Editing a minibinder against a PadR family regulator

The target is a bacterial PadR family transcriptional regulator, or possibly one domain of it: MSLRSQLLKGILEGCILAIISRNAVYGYELSVKLQEYGLTVSEGSIYPILLRLQKEKLIRGEMKKSPSGPNRKYYFLTEEGAQALEDFQKNWEEIKPPVDSLLRKETDHAQERNDQVE

The starting design is a 71-residue minibinder: SFKSYGYSIEELEQMLADIEKQVAAKHRSLFEVHKGIVLDLLKEAKENGDEEAYELAVEILYFLQDIVKAQ

Here is the predicted structure of the unmutated complex.
């Protein structure tokens, strides 16, 4: 497994919870939504994640009639899932700025990237 | 024993085989990926009595049936 894939694993789960909180979606639609946000995943890679989220009781499924076709299992957040999403959002907001500061020098240190500097 | 949908593992394997016979060429790549996932989930369900893996396999089979019906 690549380092990129390992990094994305925890982030992807939070993104999946966010999409489920905002939309009634089934598994295939979840892949489409992720791609629309620029989070490309391989076909079918979401199903092991959905299985884990269900086992952790962060999401549940419900059979509902689809507007465009037959009945499908739509996912919804549980109370625990809503809490997990909120915790993810708080952690992301705490982690992102210092990581950006360490990795991105262009905003605060644009002169350090200046070609005039030796 | 699986209780949520009433299918045996053998019946789910037969559903997968029936879908395979009906899937159009334009959906073959999508079908092959999901077939692999379904077979893995059914193996997990059979070997470990994993009810959630069983339920997810049924969900994917219903999705694949929807694809075939929409052709």
């Amino acid at each position: 497994m690549s380092l990129r894939s390992q990094l994305l694993k925890g982030i992807l789960e939070g993104c999946i919870l966010a999409i489920i909180s905002r939309n009634a979606v089934y598994g295939y639609e979840l892949s489409v939504k992720l791609q629309e946000y620029g989070l490309t995943v391989s076909e079918g890679s979401i199903y092991p994640i959905l299985l884990r989220l269900q086992k952790e009781k962060l999401i549940r499924g419900e059979m509902k009639k689809s507007p465009s076709g037959p009945n499908r299992k739509y996912y919804f957040l549980t109370e625990e899932g809503a809490q997990a999403l909120e915790d993810f959002q708080k952690n992301w907001e705490e982690i992102k700025p210092p990581v950006d500061s360490l990795l991105r020098k262009e905003t605060d240190h644009a002169q350090e990237r200046n070609d005039q500097v030796e | 024993s699986f209780k949520s949908y009433g299918y045996s593992i053998e019946e789910l394997e037969q559903m997968l085989a029936d879908i395979e016979k009906q899937v159009a060429a334009k959906h073959r790549s999508l079908f092959e990926v999901h077939k692999g996932i379904v077979l893995d989930l059914l193996k997990e369900a059979k070997e470990n009595g994993d009810e959630e893996a069983y339920e997810l396999a049924v969900e994917i089979l219903y999705f694949l049936q929807d694809i075939v019906k929409a052709q």

Every structure and every effect on binding described here is computed, not measured.

Round 1 tries I60L in the binder's third helix, where I60 rests against the target's Y47. The predicted binding call is a loss, so the starting design stays. The variant has no reliable placement on the target, which leaves no contacts to compare. Leucine is the same size as isoleucine but branches farther from the backbone, so shape may matter beside this tyrosine.

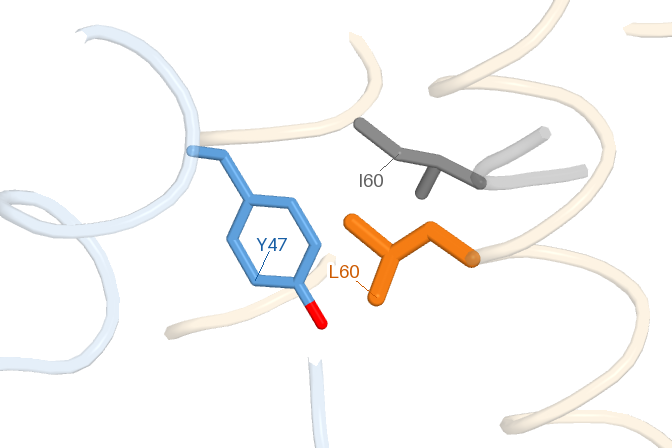
I60L beside the target's Y47, with the old side chain in gray, the new one in orange and the target residue in blue. Throughout, dashed lines are the polar contacts of just the one model drawn; only those that persist from model to model count as bonds in the text.

Round 2 makes the edit D50Q in a binder loop, where D50 forms a salt bridge with the target's K55. The outcome is a predicted loss of binding, and the edit is dropped. Again the binder's position is uncertain. Glutamine lacks aspartate's negative charge, and the starting design may rely on that attraction to the lysine.

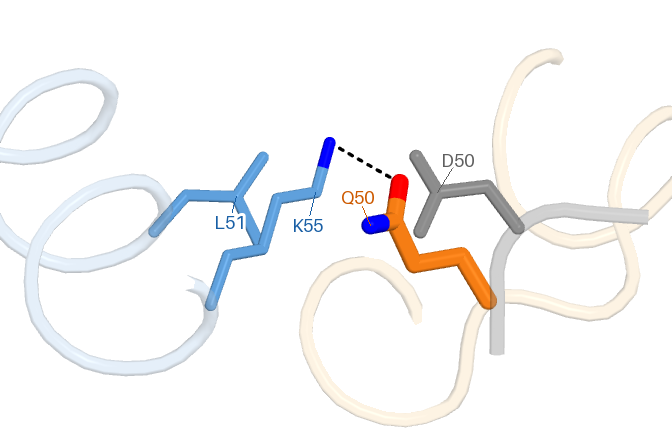
D50Q with the target's L51 and K55.

Round 3 returns to the isoleucine against the target's Y47 with I60K. This weakens predicted affinity, so I60 stays. No dependable bound arrangement emerges, but covering a charged lysine with an aromatic surface is plausibly costly. Since leucine also lost, the position seems to need more than just a greasy side chain.

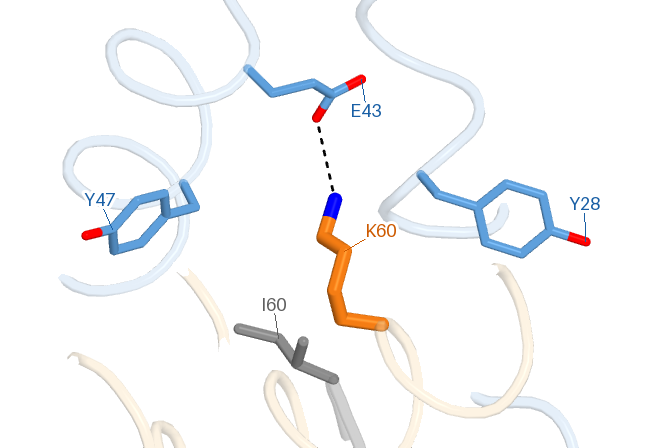
I60K with the target's Y28, E43 and Y47.

Round 4 tries F63A, removing a third-helix ring that leans on the target's Y28. The binder is expected to bind about as before, and the edit is not kept. Alanine still touches Y28, and the binder's Y62 picks up contact with the target's R72. Either the ring adds little in this arrangement or the new contact makes up for it.

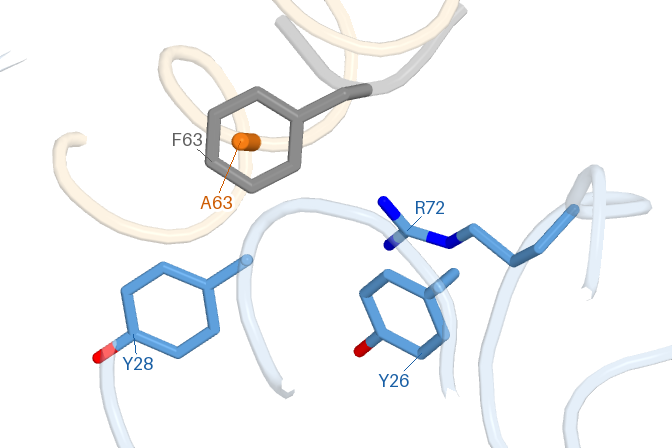
F63A with the target's Y26, Y28 and R72.

Round 5 moves to the second helix with L30G, where the leucine lies against the target's E43. The predicted call is a large gain, making this the best design so far. Glycine only grazes the target's G44, but the binder settles into a new position. Its H27 now touches and hydrogen bonds to E43, and its V33 meets G44. In exchange, the binder's I37 leaves G44, its D50 loses the salt bridge to the target's K55, and its E59 loses a hydrogen bond to the target's Y75. Glycine usually destabilizes a helix, but here removing the leucine probably makes room for a better fit and gives E43 a polar partner.

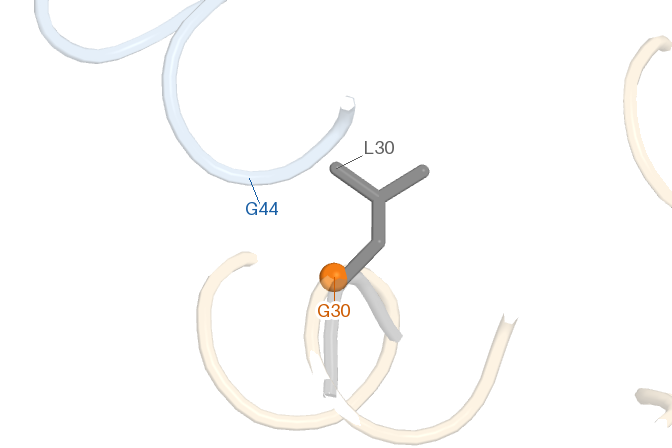
L30G near the target's G44, with the old binder overlaid on the new pose.

Round 6 adds Y62Q + F63S to the L30G design. Here the binder's Y62 sits against the target's P70 and R72, while its F63 nestles among the target's G27, Y28, I46 and Y47. The outcome is a large predicted loss, and neither edit is kept. Q62 touches R72 and hydrogen bonds to the backbone of the target's N71, but S63 reaches only Y28. The binder shifts, taking its H27 off the target's E43 and its V33 off the target's G44. Lost aromatic packing is a likely cause, though the two edits cannot be judged separately.

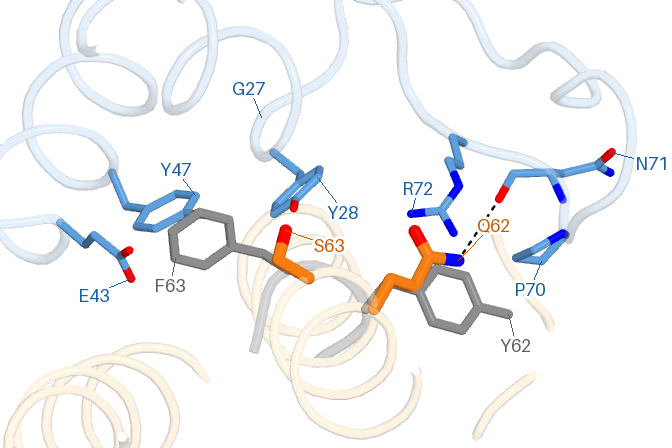
Y62Q + F63S with the target's G27, Y28, Y47, P70, N71 and R72.

Round 7 tries E59H in the third helix. E59 lies along the target's R72 and K73 and hydrogen bonds to the K73 backbone. The edit weakens modelled affinity and is set aside. Histidine preserves those contacts and adds the target's M63, so the contacts alone do not explain the result. A negative side chain may simply suit these positive neighbors better.

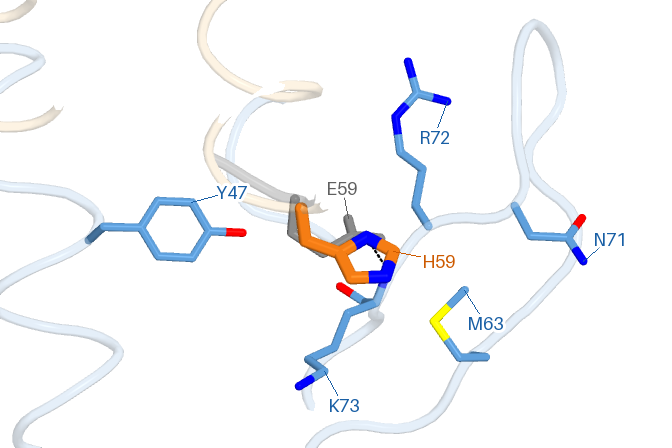
E59H with the target's M63, R72 and K73.

Round 8 tests Y62W, enlarging the ring that rests on the target's P70 and R72. The binder is now predicted to bind far less readily, so tyrosine stays. Tryptophan touches the target's M63, N71 and R72 but leaves P70, and the binder's E59 loses both its contact with R72 and its hydrogen bond to the target's K73 backbone. The larger ring appears to disturb its neighbor one helical turn away.

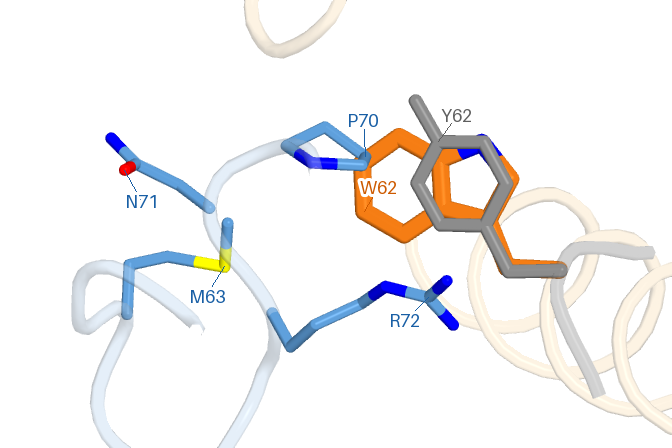
Y62W with the target's M63, P70, N71 and R72.

Round 9 makes the edit V33I in the second helix, where valine sits against the target's G44. The computed binding call is a loss, and valine is retained. Isoleucine only brushes the target's E43, and the binder moves. Some starting contacts return, but its H27 parts from E43 and its I37 from the target's P48. A target glycine allows a very close approach, so even one extra carbon may be too much.

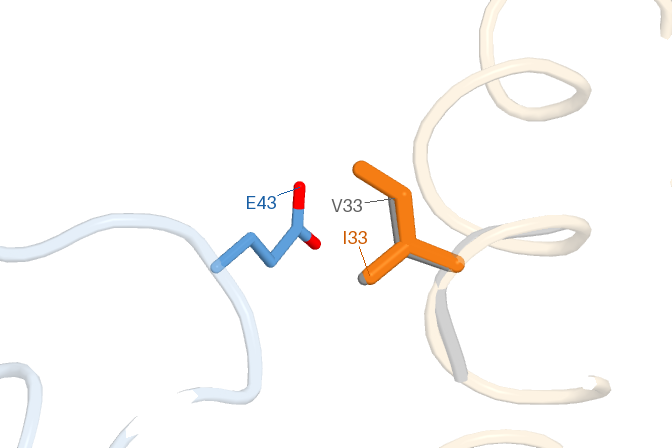
V33I near the target's E43, with the old binder overlaid on the new pose.

Round 10 tries Y62F + F63R, changing the tyrosine on the target's P70 and R72 and the phenylalanine among its G27, Y28, I46 and Y47. The outcome is a large loss of predicted binding, and both edits are dropped. F62 keeps only P70, while R63 touches Y28 and forms a salt bridge with the target's E43. The binder shifts, and its H27 and V33 lose their partners. The new salt bridge apparently cannot repay the lost packing, although either edit could be responsible.

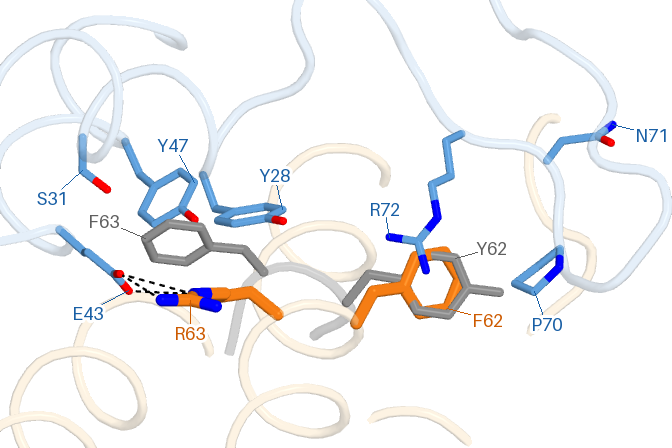
Y62F + F63R with the target's Y28, E43, Y47, P70 and R72.

Round 11 tests I37V, shortening a second-helix side chain that rests on the target's P48. This sharply weakens predicted affinity, so I37 stays. Valine contacts the target's Y47 instead, and the repositioned binder again loses its hold on the target's E43 through H27 and on G44 through V33. Isoleucine's reach to the proline may help keep the helix in place.

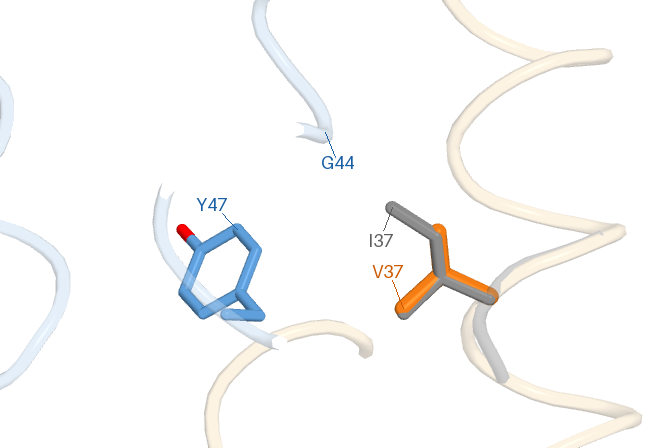
I37V with the target's G44 and Y47, and the old binder overlaid on the new pose.

Round 12 combines H34W + E59T. The binder's H34, in the second helix, touches the target's G44 and Y47, and its E59 engages the target's R72 and K73. The binder is now expected to bind far less readily, and neither edit is carried forward. It cannot be placed with any confidence, so there are no contacts to explain the loss. Crowding by tryptophan and removal of glutamate's charge and reach are both plausible.

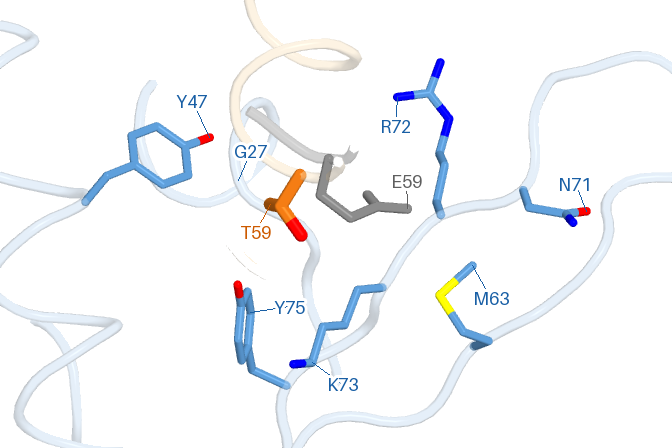
E59T with the target's M63, R72, K73 and Y75.

Round 13 tries I37F, putting a ring in place of the isoleucine on the target's P48. The predicted call is a loss, and the L30G design remains the best design so far. Phenylalanine spreads over the target's G44, Y47 and P48, but the binder shifts, separating its H27 from the target's E43 and its V33 from G44. With both a smaller and a larger residue losing, position 37 seems to need a particular size.

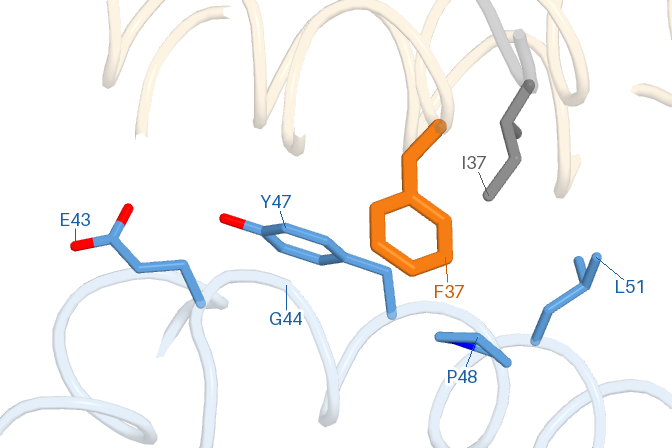
I37F with the target's E43, G44, Y47 and P48.

Round 14 makes the edit L56N in the third helix, where leucine contacts the target's Y47 and L51. The outcome is a predicted gain in binding, and L56N joins L30G in the best design so far. Asparagine gives up Y47, stays against L51 and hydrogen bonds to the target's Q54, which also gains a hydrogen bond from the binder's E52. An amide can both donate and accept hydrogen bonds, so it probably suits the nearby glutamine better than leucine does.

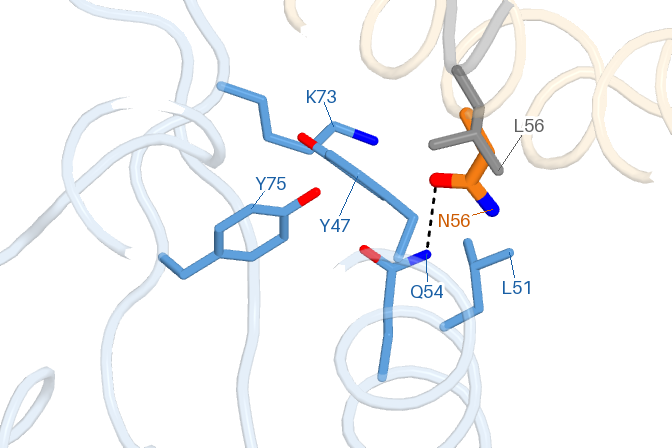
L56N with the target's Y47, L51 and Q54.

Round 15 tries H34N + K46R, both in the second helix. H34 lies against the target's G44 and Y47, while K46 has no consistent contact with the target. The pair improves modelled affinity, and both edits enter the best design so far. N34 hydrogen bonds to the backbone of the target's E43, and the binder's F63 now touches E43 too. R46 still finds no lasting partner. The contacts point toward the asparagine, but neither edit is tested alone, so the gain belongs to the pair.

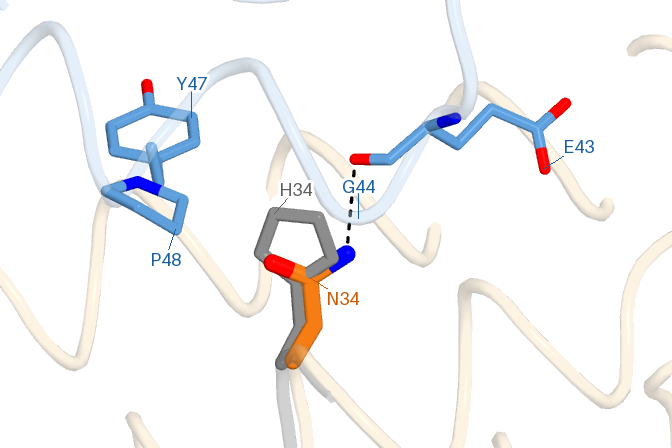
H34N with the target's E43, G44, Y47 and P48.

Round 16 combines H27Y + I60M. The binder's H27 touches and hydrogen bonds to the target's E43, and its I60 rests on the target's Y47. The binder is now predicted to bind less readily, so both edits are dropped. Y27 touches E43 without the hydrogen bond, and M60 still meets Y47. Elsewhere, the binder's E52 and N56 lose their hydrogen bonds to the target's Q54, and its E55 loses a salt bridge to the target's K73. These polar losses probably matter, but they cannot be pinned on one edit.

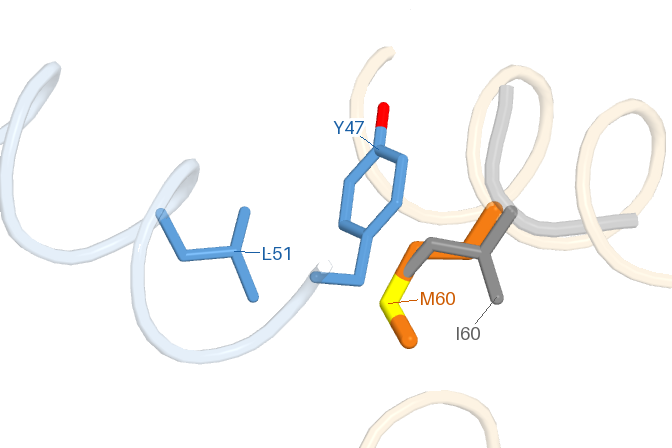
I60M with the target's Y47 and L51.

The best design overall carries L30G + H34N + K46R + L56N. Its interface is modelled with confidence, and its predicted binding is far better than that of the starting design. Its sequence is: SFKSYGYSIEELEQMLADIEKQVAAKHRSGFEVNKGIVLDLLKEARENGDEEAYENAVEILYFLQDIVKAQ

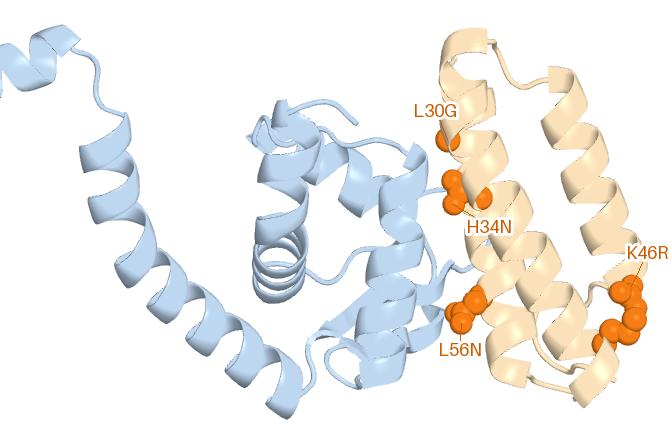
The whole final complex, with the target in pale blue, the binder in pale orange and the side chains that differ from the start as orange spheres.

Against this target, the predictions favor a second helix that fits closely along the target's E43, G44 and P48. On the binder, that means glycine rather than leucine at 30, a histidine at 27 to hydrogen bond with E43, a compact valine at 33 and an isoleucine at 37. Asparagine at 34, favored together with K46R, adds a hydrogen bond to the target's backbone.

On the third helix, they favor isoleucine at 60 against the target's Y47, tyrosine at 62 against its P70 and R72, and phenylalanine at 63 among its Y28, I46 and Y47. The case for that phenylalanine is less direct, since it is dispensable in the starting design and later changes only alongside position 62. Polar partners complete the surface: an amide at 56 for the target's Q54, and glutamate at 59 beside its K73. The binder's E55 and D66, never edited, form salt bridges with the target's K73 and R72, respectively.

The predictions argue against extra bulk at binder positions 33 and 62, resizing 37, replacing the isoleucine at 60 and removing the charge at 59. They also caution against trading the overall fit for new local contacts, since every variant that loses the hydrogen bond between binder position 27 and the target's E43 is predicted to bind less well.